Mutating a minibinder against RadC

The target is the DNA repair protein RadC from Bacillaceae, or possibly one domain of it.

Target sequence: MSVIEKAREAVTEYDSIGEHGLISTYDMLSVVLGPFAKRETVEKLSVYSLRSLAEMTVKELEAEGLTRNQAVTLHASMLLGKRSMQSKKERRTVIRSPEDVADYLNCDMGQLNQEHFVTLLLNTKNEIMHKITLFIGSLNASIVHPRELYREAVKYSAASVIVAHNHPSGSPKPSQEDVHITRRLAESGKMIGIELLDHVVIGDGRYVSMKEKGYL

Starting binder, the first reference: MSSRRRFFARLVLRLGRAFYRLYKRAEQSDSGDAEVAEEEFDILLDILMIMIDIASDDSDDDDDSHSH

Predicted starting complex, target first:
Amino acid sequence: MSVIEKAREAVTEYDSIGEHGLISTYDMLSVVLGPFAKRETVEKLSVYSLRSLAEMTVKELEAEGLTRNQAVTLHASMLLGKRSMQSKKERRTVIRSPEDVADYLNCDMGQLNQEHFVTLLLNTKNEIMHKITLFIGSLNASIVHPRELYREAVKYSAASVIVAHNHPSGSPKPSQEDVHITRRLAESGKMIGIELLDHVVIGDGRYVSMKEKGYL
Amino acid sequence: MSSRRRFFARLVLRLGRAFYRLYKRAEQSDSGDAEVAEEEFDILLDILMIMIDIASDDSDDDDDSHSH
Repeated sequence: MSVIEKAREAVTEYDSIGEHGLISTYDMLSVVLGPFAKRETVEKLSVYSLRSLAEMTVKELEAEGLTRNQAVTLHASMLLGKRSMQSKKERRTVIRSPEDVADYLNCDMGQLNQEHFVTLLLNTKNEIMHKITLFIGSLNASIVHPRELYREAVKYSAASVIVAHNHPSGSPKPSQEDVHITRRLAESGKMIGIELLDHVVIGDGRYVSMKEKGYL
Repeated sequence: MSSRRRFFARLVLRLGRAFYRLYKRAEQSDSGDAEVAEEEFDILLDILMIMIDIASDDSDDDDDSHSH
């Protein structure tokens, strides 16, 4: 069995049992660089930290003994890994202010023809776990009931919630019905320990936070 | 998962405390707060029923042959 075949088997075997930390750097480099990479060069590169390998240019990798194609292949593999980690970080939105809520929702809600009432379910770090549309259409206190909001919050084990809705008119000014709904939802959350942090009304390029206005 | 069990345990405790506080307020109140207490009781009951409904769905709808 060739060295590359053994390296491929090691990667496959440890992946199937979820023990990725047991795959050696040598085996991973052997698979990435392919069957024509010199063993002594793979051994030499496997001594570098992964950070050092990721920072090496194509020319630096060639100087270690790789062909141009092997160096480009390794370099591209490291770039894919770096971009994958950056993409993962970009998926986590932390809410620190009402502006963050408006920024998160602006593209989805600023131009809608009907009122949409949505909730953001947050974890203990104030990261958005879920965005859920609860109602579409004319909003009032009998339709926007604490039961519907807190069903989703309990279902997903939310630490806290934020709600938002849009005004198709473009004005973010809250109605008296909006204020009444906000207070009812906040009282319910307070009783069960799943806090309503804010209610944000989204208009055309603008927003109003119920918390900033003192209605919470 | 232990995170979900911990969440439900806290929810049960919060509901229990909330119901007890409402009972004590009703016991101490004459007639003036009866309508407010009734609305709060209805909301707490709704949330309790949601918790029970979700716990039943987790057990039944997962089609878990190990769960009994």

All structures and changes in binding described here are computed predictions, and none has been confirmed by measurement.

Binder Phe7 rests on target Val154, Ser157 and Ile194, binder Leu44 rests on target Met191, and binder His68 has no steady partner. How do F7Y, L44N and H68N affect predicted affinity? It drops sharply, and the mutant cannot be placed reliably. Putting polar asparagine against a methionine may be to blame.

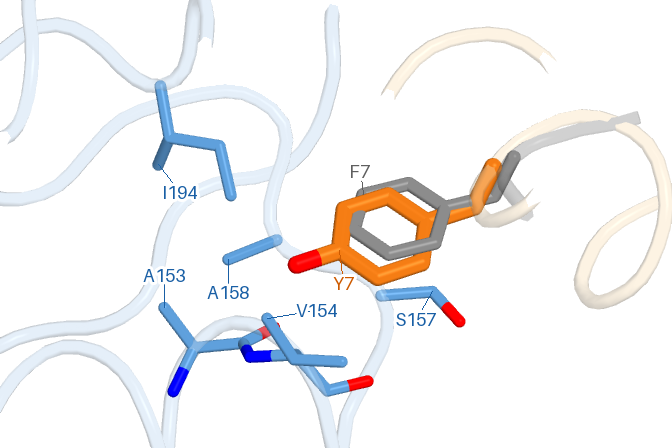
F7Y overlaid on the reference pose near target Val154, Ser157 and Ile194, with the old side chain gray, the new one orange and target residues blue. The close-ups each come from a single predicted structure, whose polar contacts are dashed; the discussion ignores those that don't recur across predictions.

Binder Glu40 also lies on target Met191, and binder Asp46 forms a salt bridge with target Arg147. Do F7V, E40D and D46N improve complementarity? No, predicted binding is far worse, with no dependable pose. Valine may be too short to replace the ring, and asparagine cannot form a salt bridge.

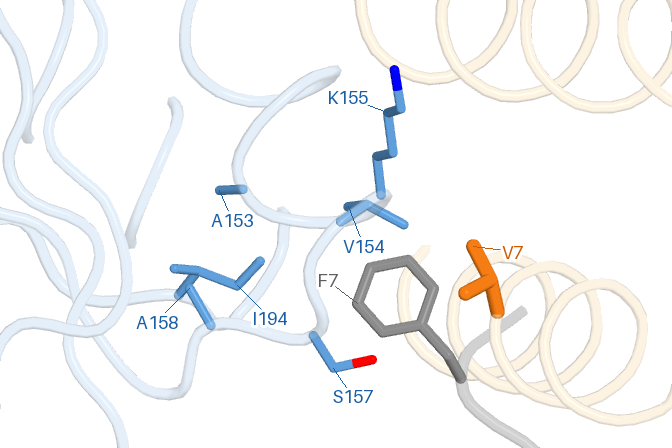
F7V near target Val154, Ser157 and Ile194.

Binder Leu11 touches target Val154, and binder Ile50 lies against target Arg147 and Arg151. Do L11W, L44S and I50E loosen the hold? Yes, the predicted hold is much weaker, and no clear pose emerges. Glutamate might seem suited to arginines, but this mutant gives up nonpolar packing at positions 44 and 50 while adding bulk at 11.

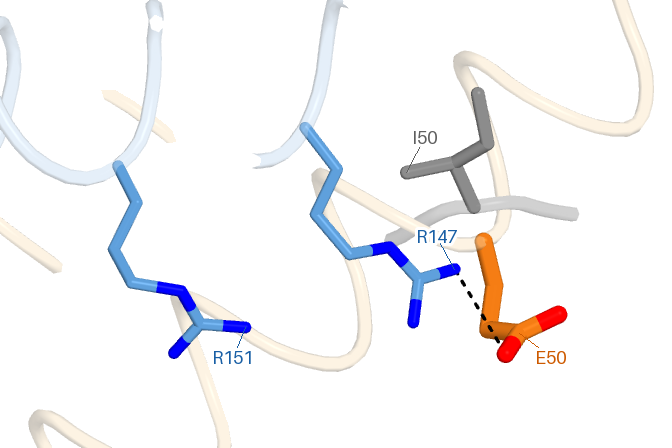
I50E near target Arg147 and Arg151.

Binder Arg14 hydrogen-bonds to the backbone of target Lys190 and lies over Ile192 and Gly193. What do L11Y, R14L and L44Y do to computed affinity? It falls steeply, leaving the placement uncertain. The tyrosines may crowd the interface, and leucine has no side-chain group to bond with the target backbone.

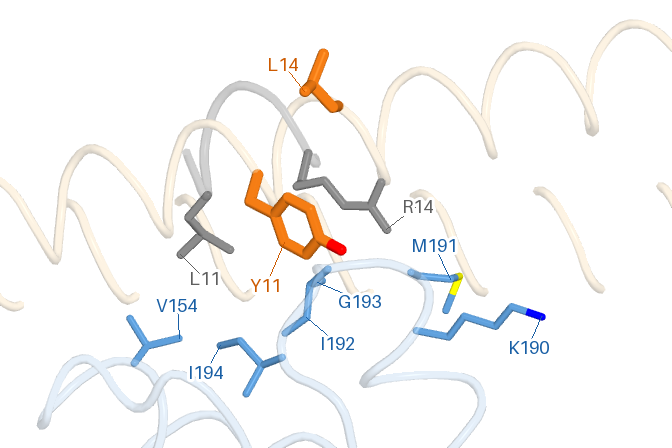
R14L and L11Y overlaid on the reference pose near target Val154, Lys190 and Ile192.

Binder Arg4 hydrogen-bonds to target Ser157 and the Lys155 backbone, while binder Ser67 has no lasting contact. Do R4K, L44N and S67N give a better fit? No, modelled binding worsens greatly, without a trustworthy pose. Lysine keeps the charge, so suspicion again falls on losing Leu44.

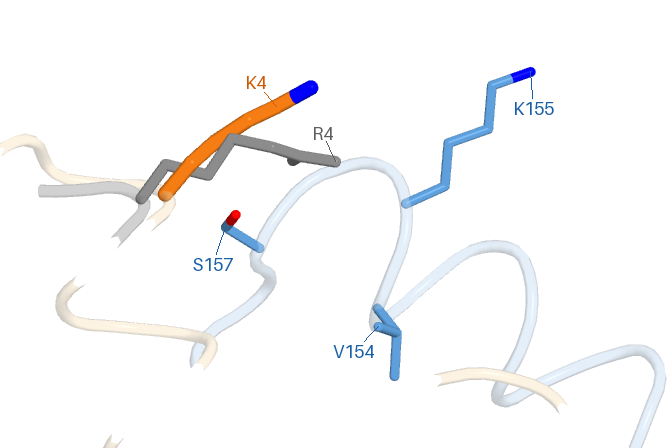
R4K overlaid on the reference pose near target Lys155 and Ser157.

Binder Ile54 rests on target Val154 and Lys155, and binder Ala37 has no steady partner. Do R4I, A37V and I54A weaken the grip? Yes, the expected grip is far weaker, and no pose is convincing. Isoleucine cannot make Arg4's hydrogen bonds, and alanine probably leaves Val154 less covered.

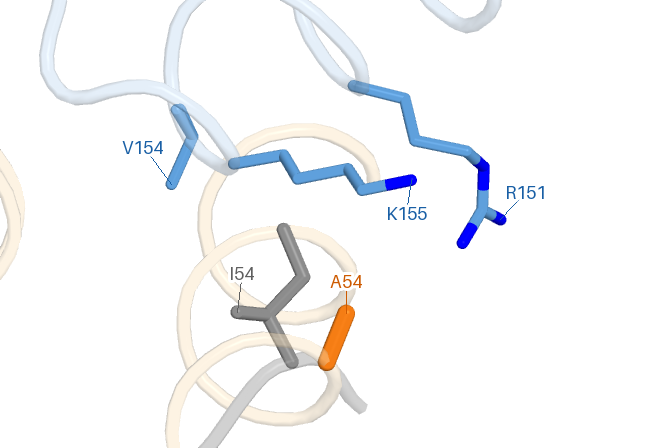
I54A overlaid on the reference pose near target Val154 and Lys155.

Binder Val36 makes no steady contact, while Phe7 and Arg14 lie by target Val154 and Gly193 respectively. How does predicted affinity respond to F7Y, R14N and V36H? It increases, and this mutant becomes the reference. Tyr7 hydrogen-bonds to the backbone of target Ala153 and Ala158, Asn14 stays on target Ile192 and Gly193, and His36 bonds to target Glu187. Binder Arg10 also reaches the target Gly193 backbone. Tyrosine plausibly suits its site by keeping a ring while offering a hydroxyl to the backbone, though the mutations share the credit. F7Y's earlier showing may therefore reflect its companions.

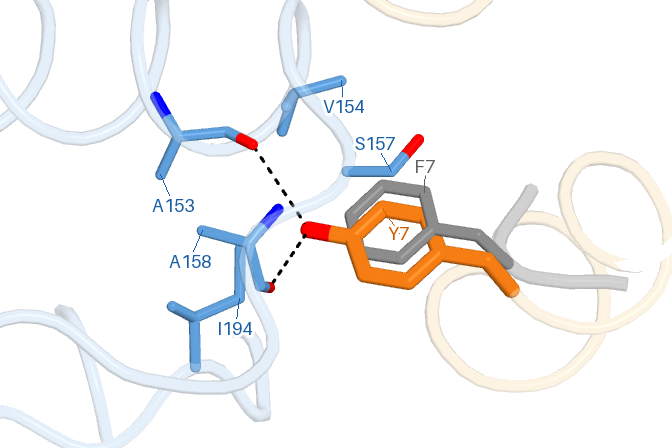
F7Y near target Ala153, Ser157 and Ala158.

Binder Phe8 and Ile54 meet target Val154, and binder Leu15 sits on target Ile192. Do F8Y, L15A and I54V improve the match between the surfaces? No, computed binding is much worse. Tyr8 only grazes Val154, Ala15 leaves Ile192 and just brushes target Met191, and Val54 keeps Val154 but loses target Lys155. Thinner coverage of this largely nonpolar patch is the likely cost.

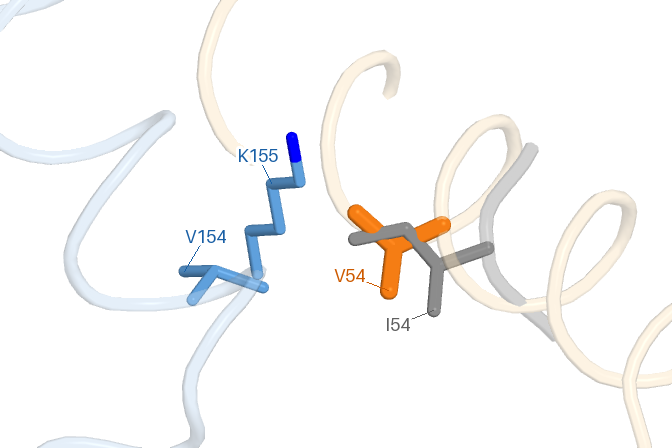
I54V near target Val154 and Lys155.

Binder Arg4 now bonds to target Ser157, and binder Glu40 lies on target Met191, near the like charge of Glu187. Do R4H, L15V and E40A reduce the hold? Yes, a large loss is predicted, with no reliable pose. Any relief from charge repulsion may be outweighed by shorter side chains reaching the target poorly.

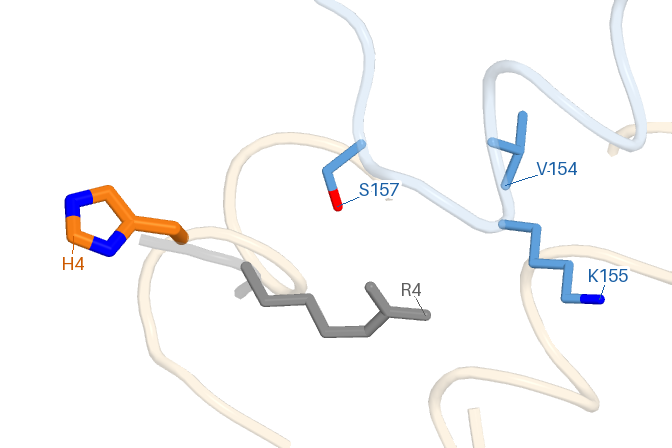
R4H overlaid on the reference pose near target Lys155 and Ser157.

Binder Asn14 covers target Ile192 and Gly193, binder Leu44 meets target Met191, and binder Ile50 touches target Arg151. What is the effect of N14F, L44F and I50K? Predicted affinity decreases greatly, and the pose is unresolved. Lysine brings positive charge toward arginine, and the rings may not fit.

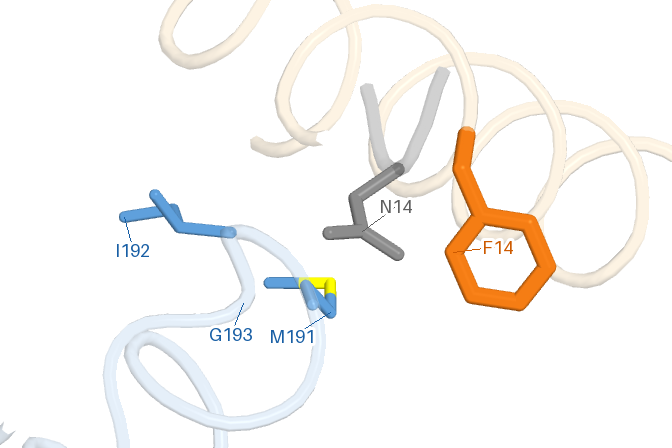
N14F overlaid on the reference pose near target Ile192 and Gly193.

Binder Glu39 forms a salt bridge with target Arg184, binder Ile47 touches target Tyr150 and Ile192, and binder Arg4 bonds to target Ser157. Do R4K, E39Q and I47L improve complementarity? Yes, predicted binding improves, making this the reference. Leu47 keeps the old partners and adds target Ser188 and Met191. Lys4 bonds to the target Lys155 backbone, Gln39 loses steady contact, and binder Ala18 settles on Met191. Leucine's different branching may fill this site better, although it is not tested alone. The Arg184 salt bridge appears dispensable.

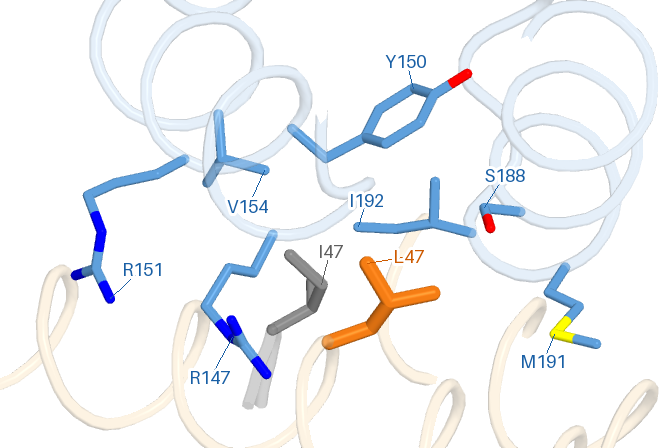
I47L near target Tyr150, Ser188, Met191 and Ile192.

Binder Met49 has no steady partner, and binder Ile50 lies on target Arg147 and Arg151. Do M49Q and I50V loosen the grip? No, the modelled grip becomes firmer, and both mutations join the reference. Val50 keeps the same partners, and Gln49 stays out of contact. Binder Glu40 now touches target Glu187, while a backbone hydrogen bond between binder Leu15 and target Met191 is lost. These contacts do not explain the gain.

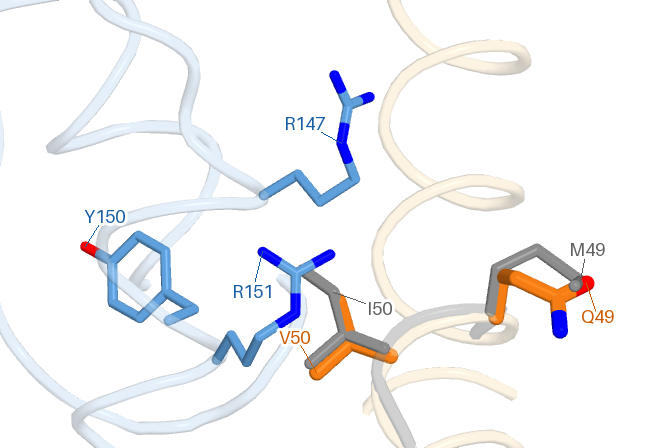
I50V and M49Q near target Arg147 and Arg151, with the previous binder overlaid on the new pose.

Binder Leu47 sits among target Tyr150, Ser188, Met191 and Ile192, binder Val50 meets the target arginines, and binder His66 has no steady contact. How do L47Y, V50E and H66S change expected affinity? It falls a long way, with no credible pose. Tyrosine may overfill the site, and position 50 may need a nonpolar group against the arginines' carbon chains.

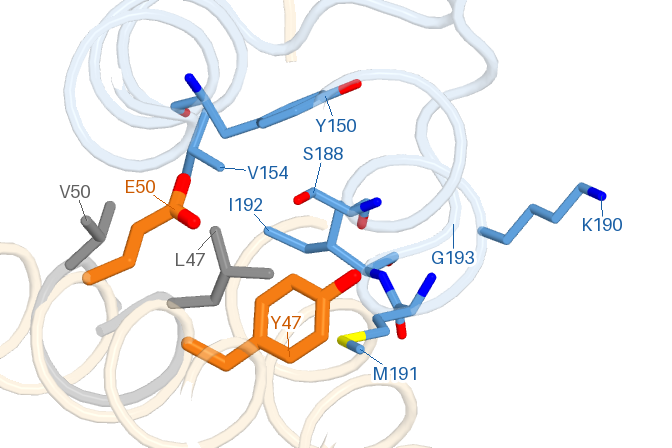
L47Y and V50E overlaid on the reference pose, with target Tyr150, Ser188, Met191 and Ile192.

Binder Asp46 hydrogen-bonds to target His145 and pairs with Arg147, while binder Asp61 just grazes target Glu19. Do D46Y and D61N make a better fit? No, predicted binding is far worse, and the binder shifts. Tyr46 lies against Arg147 and bonds to target Arg151, but the salt bridge and the His145 bond are gone, and Asn61 has no steady partner. Binder Leu11 and Leu15 slip off target Ile192 and Met191 respectively. Since Asp61 hardly touched, the lost charge at 46 is the likelier cause.

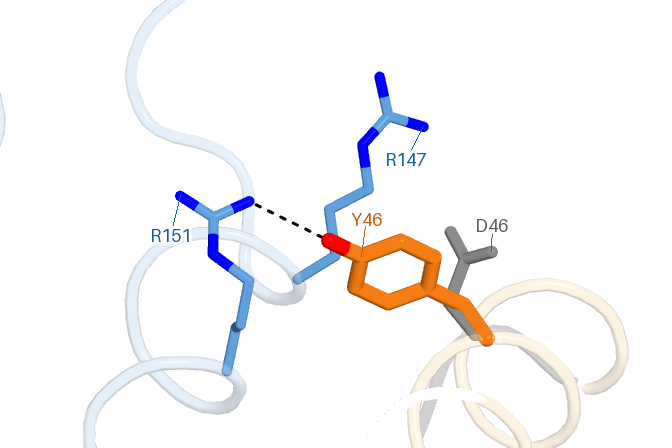
D46Y near target Arg147 and Arg151, with the reference binder overlaid on the new pose.

Binder Lys4 now only brushes target Ser157, binder Tyr7 lies on target Val154, Ser157 and Ala158, and binder Leu11 spans target Val154, Ile192 and Ile194. Do K4Q, Y7R and L11A weaken the hold? Yes, the computed hold is much weaker. Gln4 and Arg7 bond to the backbone of target Lys155 and Ser157 respectively, but Arg7 leaves Val154 and Ala11 scarcely reaches Ile192. The new hydrogen bonds apparently cannot repay the lost packing.

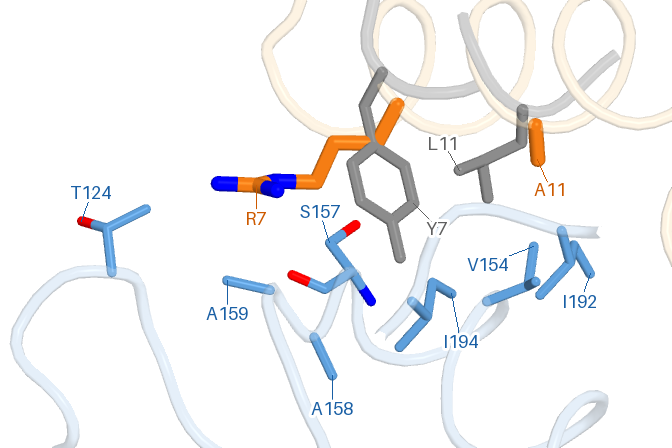
Y7R and L11A near target Val154, Ser157, Ile192 and Ile194.

Binder Ala18 rests on target Met191, with binder Leu11 on the nonpolar patch and Asp46 at target Arg147. What do L11E, A18M and D46N do to predicted affinity? It decreases sharply, and no pose is dependable. A charge among nonpolar residues, extra bulk at 18 and a missing salt bridge could each contribute.

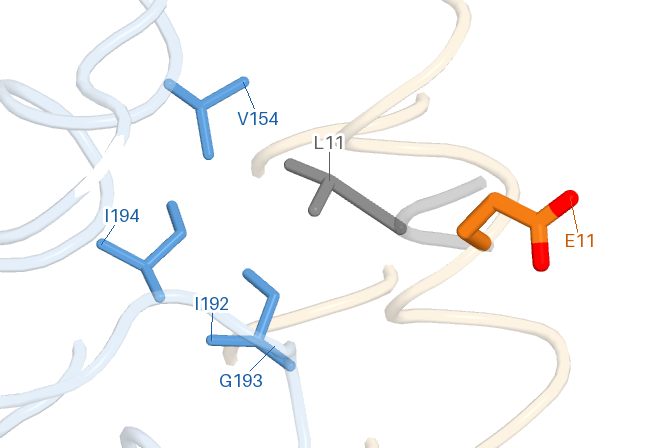
L11E overlaid on the reference pose near target Val154, Ile192 and Ile194.

The best design carries R4K, F7Y, R14N, V36H, E39Q, I47L, M49Q and I50V. It is predicted to bind far better than the starting binder, and its modelled interface is confident.

Final binder: MSSKRRYFARLVLNLGRAFYRLYKRAEQSDSGDAEHAEQEFDILLDLLQVMIDIASDDSDDDDDSHSH

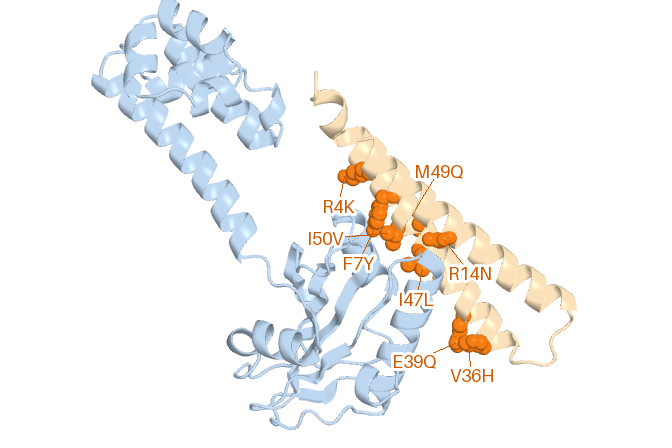
The final complex, with the target pale blue, the binder pale orange and side chains that differ from the start as orange spheres.

The predictions favor a binder that covers target Val154, Met191, Ile192 and Ile194 with medium-sized nonpolar side chains. Binder Leu11, Leu15, Ile43, Leu47, Met51 and Ile54 do this, helped by the small Ala18. Leu44 also seems worth keeping, since every mutant that replaces it fares badly, although it is not among the final contacts. Around this core, the predictions favor tyrosine at binder position 7 and asparagine at 14 to bond with the target backbone, aspartate at 46 for target His145 and Arg147, and a compact nonpolar residue at 50 against target Arg147 and Arg151.

They disfavor shrinking binder residues 11, 15 or 54, placing rings at 11, 14, 44 or 47, adding charge at 11 or 50, and removing it at 46. Every mutant combines mutations, so these preferences are inferred from patterns rather than established one position at a time.